User: The target is an RNA-binding S4 domain-containing protein from Alphaproteobacteria.

Target sequence: MRIDRFLFFIRLVKSRTLAQGIVAEGRIRIDGRRAAKPSEEVREGSVIALPLRGEVRVIRVLTLPKRRGPPAEARAHYDEIPANVSQENGGD

Starting minibinder: NLARLRFAAEVAGIYLGVVPAASRRQKRQLGSLLRSMIRLARREGNRAYERRFIRMRRRFLRAINQ

Folding the sequences together gives this model.
């Protein structure tokens, strides 16, 4: 599935145009590699890092969406991976 | 604890590639993670991961100083 469509379908970006712009700026990584094109492939198990709203979002793809669904459906397609991942208690 | 070291190294590596875009909070979290993993690797006698996390922490500190 294209990265630009994926980001739009899971509601991480509000438009495909914004998704394409973020990819074109070279600020998205897929599995540790820079995504060069908005058409770069995303698969189940892919790890995506992208800048949004003054921070970095790191997510793991669980399933590929078939549409831009409601927020709860969108959130079911990925897990968030925080920077403090190795602590078993969530702390603050 | 090997699984924790391996996963933390993977996650830290991802964040190191994007440190300039990270928030101040995320930079603090990453710094804390790297220090914690050095201690864990040392406690476990895992010198390969200890050296890896020390190198990653050095790169992190360099990146946040711009």
């Amino acid at each position: 599935m294209r990265i630009d469509r994926f980001l739009f379908f899971i509601r991480l970006v509000k438009s495909r145009t914004l998704a394409q712009g973020i990819v074109a700026e070279g600020r998205i990584r897929i599995d540790g590699r820079r995504a060069a094109k908005p058409s770069e492939e995303v698969r189940e198990g892919s790890v995506i890092a992208l800048p949004l709203r003054g921070e970095v979002r790191v997510i793991r793809v669980l399933t590929l969406p078939k549409r831009r669904g409601p927020p709860a459906e969108a959130r079911a397609h990925y897990d968030e991976i925080p920077a403090n991942v190795s602590q078993e208690n969530g702390g603050d | 604890n090997l699984a924790r070291l391996r996963f933390a190294a993977e996650v830290a590596g991802i964040y190191l590639g994007v440190v300039p875009a990270a928030s101040r909070r995320q930079k603090r979290q990453l710094g804390s993670l790297l220090r914690s993993m050095i201690r864990l690797a040392r406690r476990e006698g895992n010198r390969a991961y200890e050296r890896r996390f020390i190198r990653m922490r050095r790169r992190f500190l360099r990146a946040i100083n711009q």

The structures and binding effects discussed here, however plausible, are computed predictions and not measurements.

What happens to binding when the binder carries S32T?

Expert: Binding is predicted to stay level. Ser32, in the binder's second helix, only grazes the target's Gln87. Threonine rests more fully against it, and binder Leu33 gains contact with target Ser86, but neither brings a clear benefit. The starting design remains the current lead.

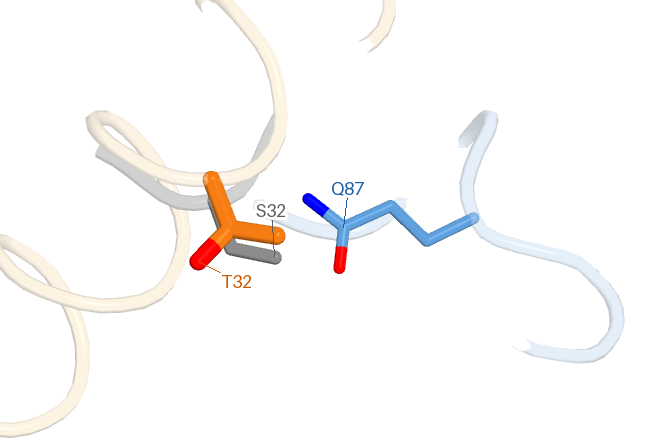
S32T beside target Gln87, with the old side chain in gray, the new one in orange and target residues in blue. Each close-up shows one of several predicted models, with close polar atoms joined by dashes; the text counts only contacts that most of the models share.

User: Would V11M tighten or loosen the grip on the target?

Expert: Loosen it, according to the prediction. Val11, in the binder's first helix, sits against the target's Ile81 and Val85, and methionine reaches the same pair. The contacts don't explain the loss, though a compact, branched side chain may suit this spot better than a long, flexible one.

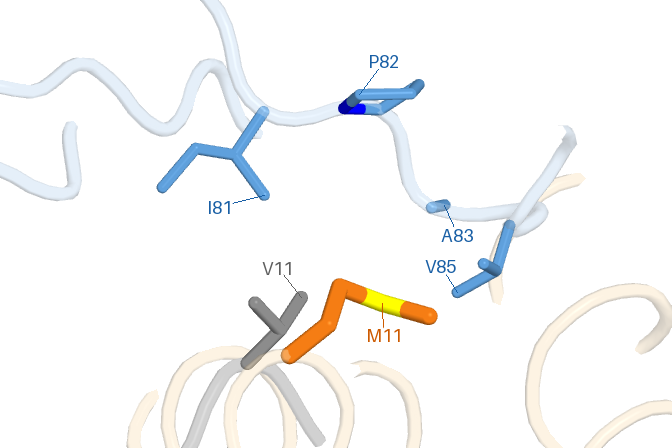
V11M with target Ile81, Pro82, Ala83 and Val85.

User: Tell me whether S32G leaves binding better or worse than in the current lead.

Expert: Neither; predicted binding is about equal, so serine stays. Glycine brushes target Gln87 much as serine does, and binder Leu33 again picks up target Ser86. With both threonine and glycine tolerated, the side chain at position 32 seems to matter little.

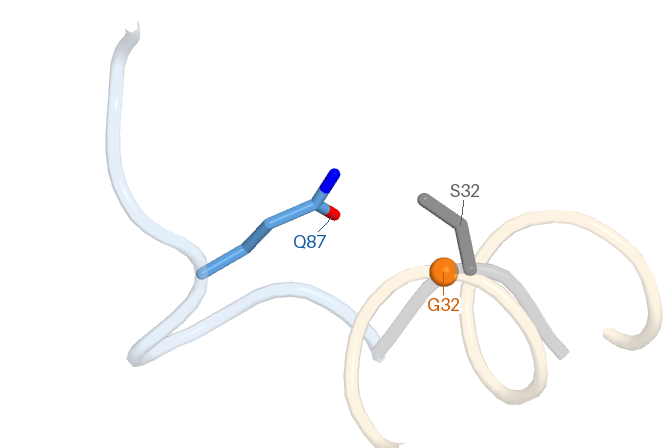
S32G next to target Gln87.

User: What's the verdict on Y15E?

Expert: Unfavourable, with much weaker predicted binding. Tyr15, in the binder's first helix, lies against target Val58, Pro82 and Ala83 and hydrogen-bonds to the backbone of Ile81 and Ala83. With glutamate, the binder cannot be placed reliably on the target. A charged side chain is probably a poor replacement for an aromatic ring on this largely nonpolar patch.

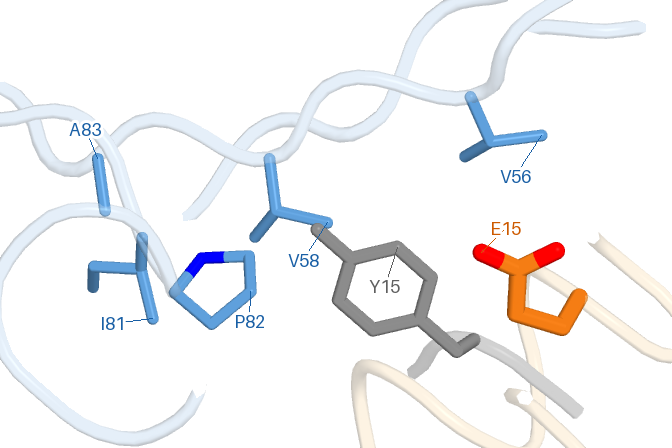
Y15E among target Val56, Val58, Ile81, Pro82 and Ala83.

User: Is the G17R candidate a poorer binder than the current lead?

Expert: Yes, it is predicted to be far poorer. Gly17, in the binder's first helix, hydrogen-bonds through its backbone to target Arg29. The arginine candidate has no dependable bound arrangement. There may be little room for a long side chain here, and a positive charge near that target arginine could add repulsion.

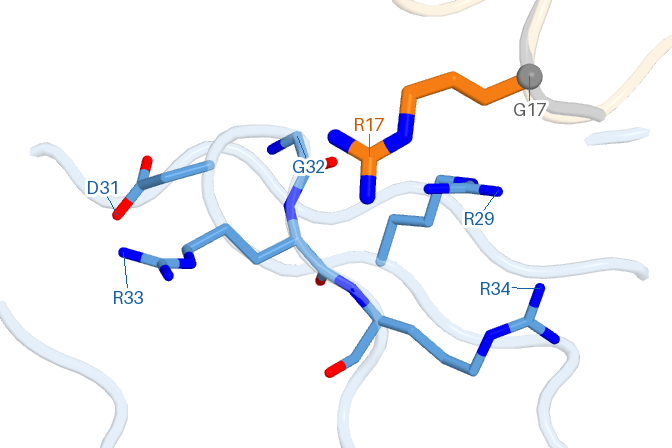
G17R laid onto the earlier design's pose, near target Arg29, Asp31, Arg33 and Arg34.

User: How does binding respond to Q29K?

Expert: It is expected to deteriorate. Gln29, in the binder's second helix, lightly touches target Ala83 and Asn84, while lysine settles against Asn84 alone. That shift doesn't clearly account for the loss, but a neutral amide may fit beside this loop better than a charged group.

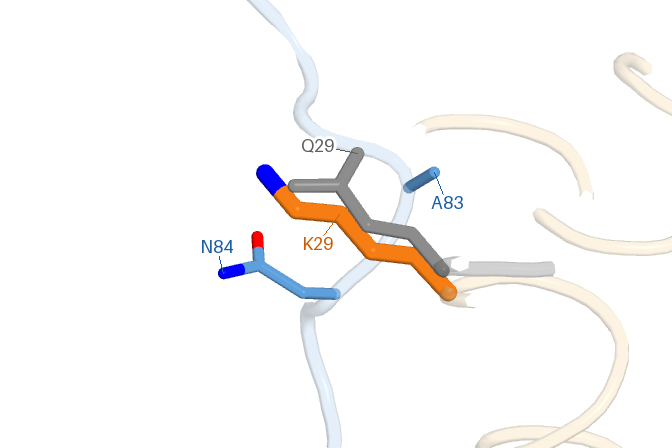
Q29K with target Ala83 and Asn84.

User: Would M37F strengthen or weaken the binder's hold?

Expert: Weaken it greatly, as modelled. Met37, in the binder's second helix, makes only glancing contact with target Ser86, yet phenylalanine leaves the complex without a trustworthy structure. So small a contact cannot explain this. Perhaps the rigid ring disturbs the binder's own packing where flexible methionine fits.

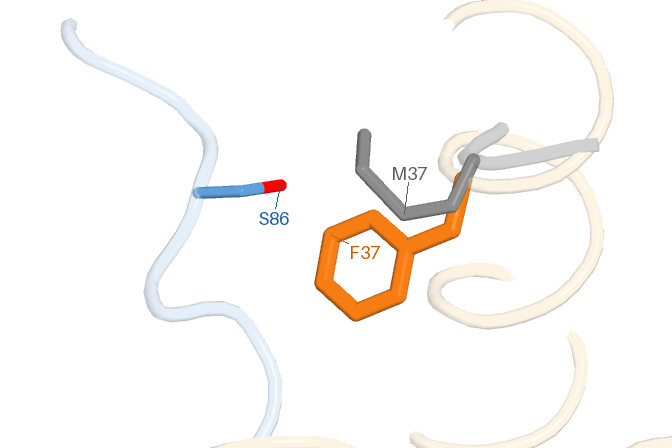
M37F superimposed on the earlier design's pose, beside target Ser86.

User: Does L30I make for better or worse binding than the current lead?

Expert: Far worse, by prediction. Leu30, in the binder's second helix, scarcely reaches target Ala83, and isoleucine yields no reliable docking. The cause may lie within the binder: isoleucine branches close to the backbone, which suits a helix less well and could alter how the helices meet.

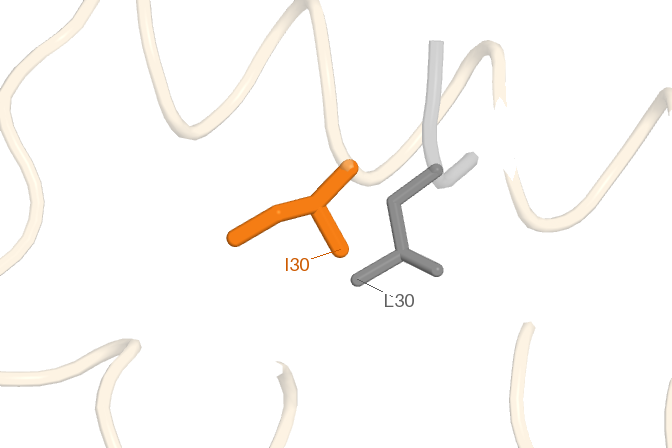
L30I, with no target residue close enough to be drawn.

User: What's the verdict on L33F?

Expert: Strongly unfavourable for predicted binding. Leu33, in the binder's second helix, skims target Ala83 and Ser86. With phenylalanine, the binder's position on the target becomes uncertain. Both side chains are hydrophobic, so the ring's size or shape is the likelier problem.

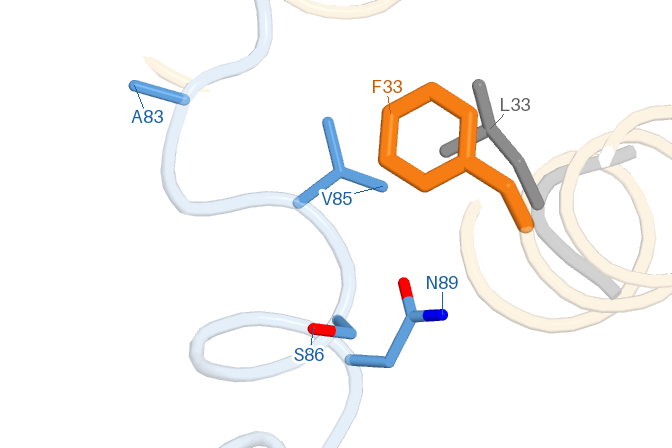
L33F with target Ala83, Val85, Ser86 and Asn89.

User: Is the A22L candidate a poorer binder than the current lead?

Expert: No, it is predicted to be a better one. Ala22, in the loop between the binder's first two helices, hardly reaches target Gly54 and Val56. Leucine extends far enough to nestle against Val56, probably burying more nonpolar surface on that strand. A22L is carried forward, making this candidate the current lead.

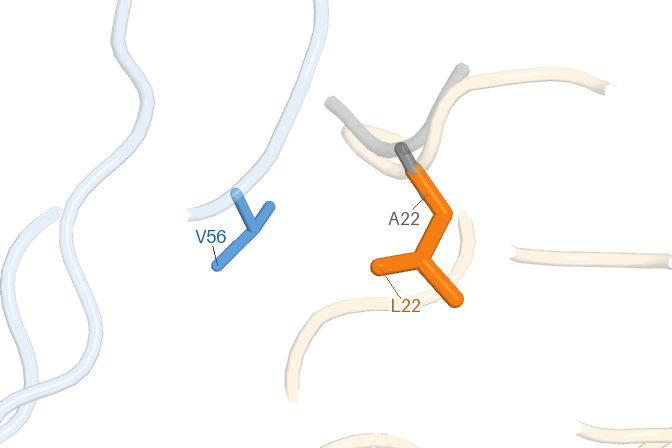
A22L beside target Val56.

User: What happens when the current lead carries G17E?

Expert: Computed binding deteriorates, so glycine stays. In place of glycine's backbone hydrogen bond to target Arg29, glutamate lies against that arginine and forms a salt bridge with it. The pairing looks attractive, but side chains of both charges do worse here. That suggests the site favours glycine's small size over charge matching.

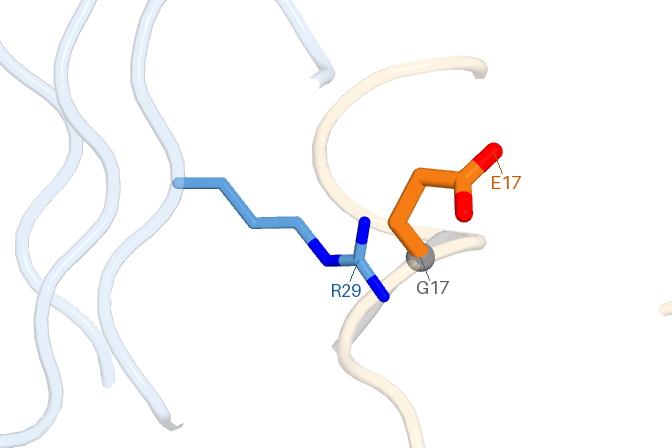
G17E beside target Arg29.

User: Would I14T tighten or loosen the grip?

Expert: Loosen it considerably, in the prediction. Ile14, in the binder's first helix, rests on the target's strand residues Val47 and Val58. Threonine still touches both, and binder Ser23 gains a hydrogen bond to target Glu55. The likely cost is chemical: threonine offers less hydrophobic surface and brings a hydroxyl to a nonpolar site.

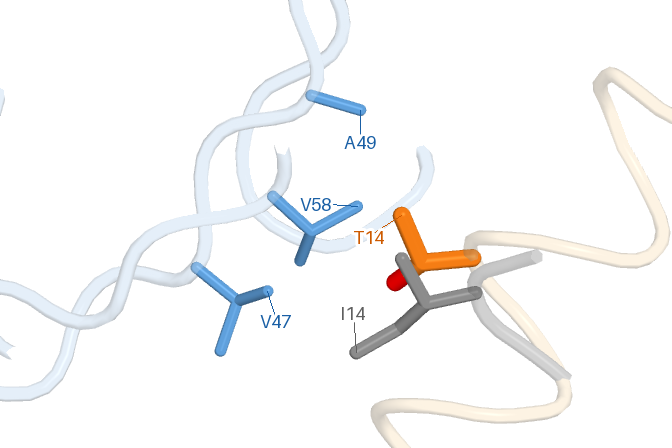
I14T with target Val47, Ala49 and Val58.

User: Tell me whether L33Y binds better or worse than the current lead.

Expert: Much worse, as computed. Tyrosine trades leucine's light contacts with target Ala83, Ser86 and Gln87 for a place against Val85. Meanwhile, binder Phe7 and Val11 both lose that valine, and binder Gln29 loses target Ala83. The ring appears to displace existing partners. Together with L33F, this argues against aromatic bulk at position 33.

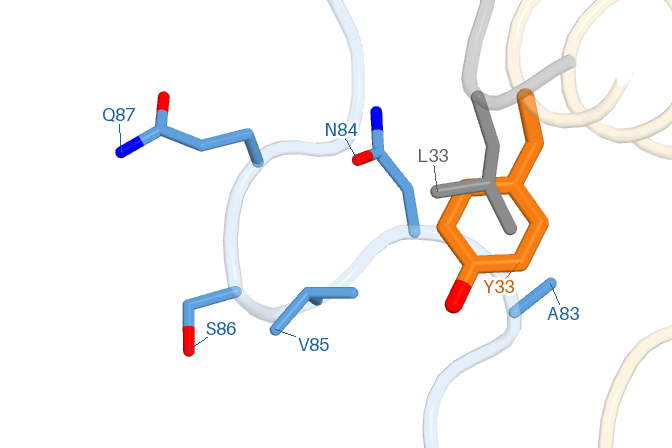
L33Y along the target loop from Ala83 to Gln87.

User: What's the verdict on V18Y?

Expert: Very favourable: predicted binding improves greatly. Val18, in the binder's first helix, contacts only target Val56. Tyrosine keeps that contact, spreads across target Arg27, Arg29, Ala49, Leu50 and Pro51, and hydrogen-bonds to the backbone of Arg27 and Ala49. Binder Tyr15 also gains contact with target Val56.

The ring probably fills space that valine leaves empty, while the hydroxyl finds polar partners to anchor it. V18Y joins A22L in the current lead.

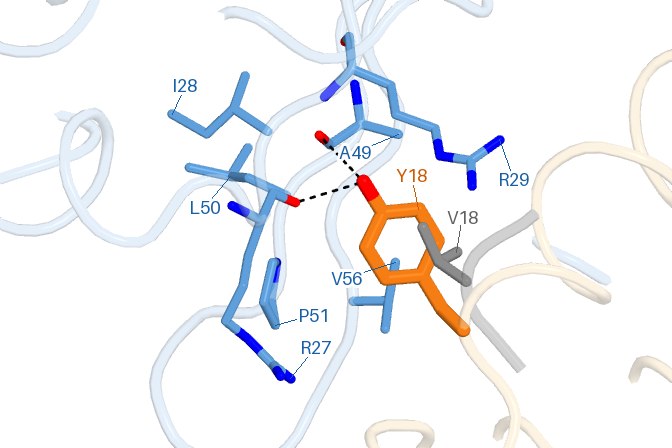
V18Y among target Arg27, Arg29, Ala49, Leu50, Pro51 and Val56.

User: Is the Q29L candidate a poorer binder than this lead?

Expert: Yes, its expected binding is far poorer. In the current lead, binder Gln29 lies against target Ala83 and Asn84. Leucine does too, though binder Tyr18 loses contact with target Leu50. These changes hardly explain so large a drop, but glutamine's polar tip may matter beside this loop.

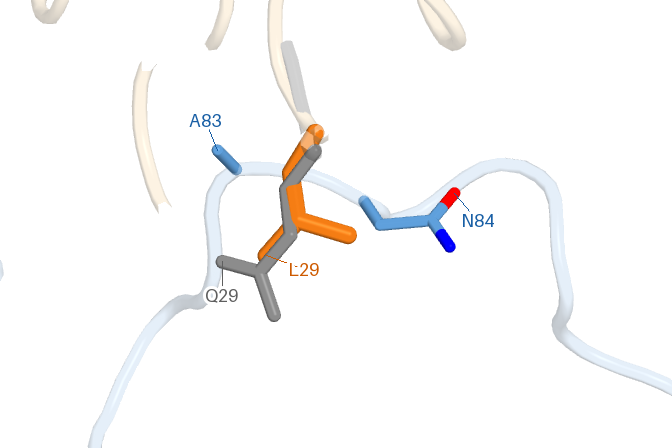
Q29L with target Ala83 and Asn84.

User: What does F7R do to binding?

Expert: Modelled binding stays about level, and the current lead keeps phenylalanine. At this site in the binder's first helix, both side chains lean on target Val85, while the substitution costs binder Ser23 its contact with target Glu55. The hydrocarbon stretch of arginine may stand in adequately for the ring.

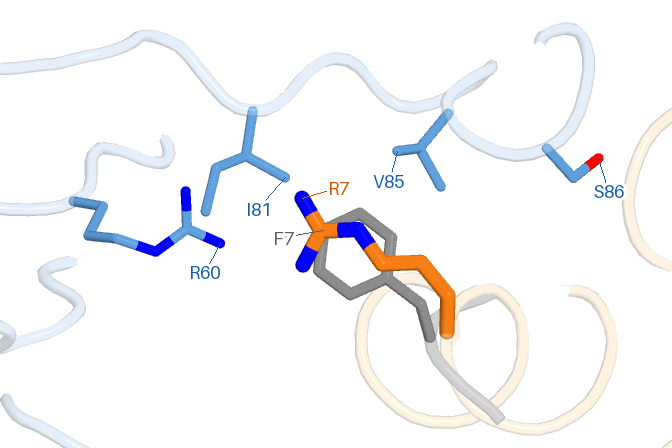
F7R with target Arg60, Ile81, Val85 and Ser86.

User: Would Q29W tighten or loosen the hold on the target?

Expert: Loosen it, the prediction says. Tryptophan meets target Pro82 and Val85 instead of Ala83 and Asn84. Elsewhere, binder Arg4 loses its hydrogen bond to the backbone of target Ser86, binder Tyr15 its packing against target Ala83, and binder Arg25 its salt bridge with target Glu55. Accommodating the large ring seems to unsettle the wider interface, and glutamine stays.

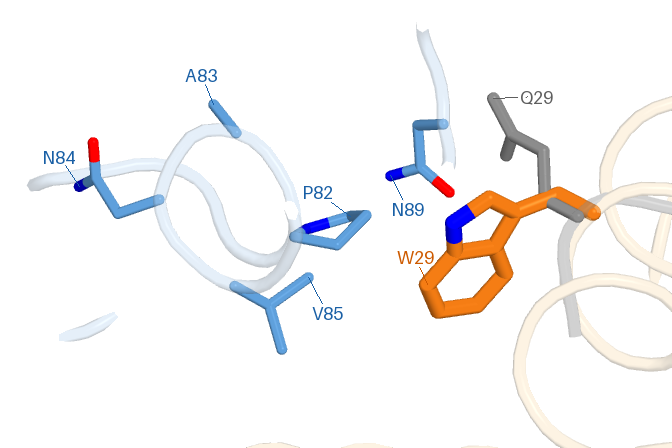
Q29W with target Pro82, Ala83, Asn84, Val85 and Asn89.

User: Which design comes out best overall?

Expert: The one carrying A22L+V18Y, which is predicted to bind far better than the starting design, with a confidently modelled interface.

Its sequence: NLARLRFAAEVAGIYLGYVPALSRRQKRQLGSLLRSMIRLARREGNRAYERRFIRMRRRFLRAINQ

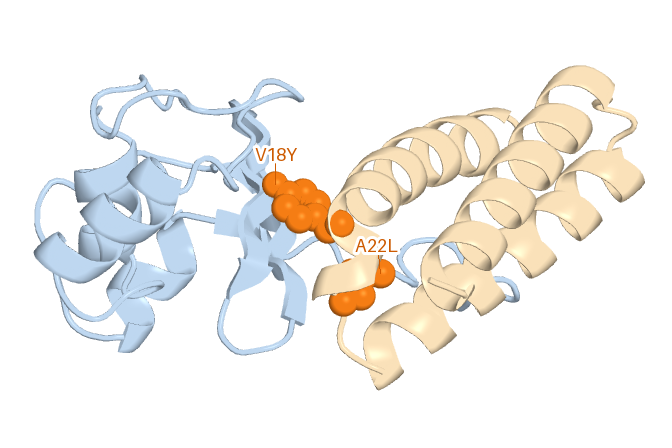
The whole final complex, with the target in pale blue, the binder in pale orange and the A22L+V18Y side chains as orange spheres.

User: What does this target want from a binder?

Expert: The predictions favour hydrophobic cover of the target's strands around Val56 and Val58 and its loop around Ile81 to Val85, anchored by hydrogen bonds to its backbone. The binder's first helix carries much of this. Tyr15 and Tyr18 each combine broad ring contact with such hydrogen bonds, while Val11 and Ile14 supply compact nonpolar surface. In the binder's loop, Leu22 has the length to reach target Val56.

Polar contacts surround that core in the model: binder Arg4 bonds to the backbone of target Ser86, binder Arg25 pairs with target Glu55, and binder Gln26 bonds to the backbone of target Val56. No substitution tests these three directly. At binder position 29, glutamine is preferred to lysine, leucine and tryptophan, whereas positions 7 and 32 tolerate the replacements tried.

On the binder, the predictions argue against glutamate at 15, threonine at 14, methionine at 11 and long charged side chains in place of Gly17. They also favour keeping Leu30, Leu33 and Met37: despite modest contact with the target, isoleucine at 30 or an aromatic ring at 33 or 37 sharply weakens predicted binding.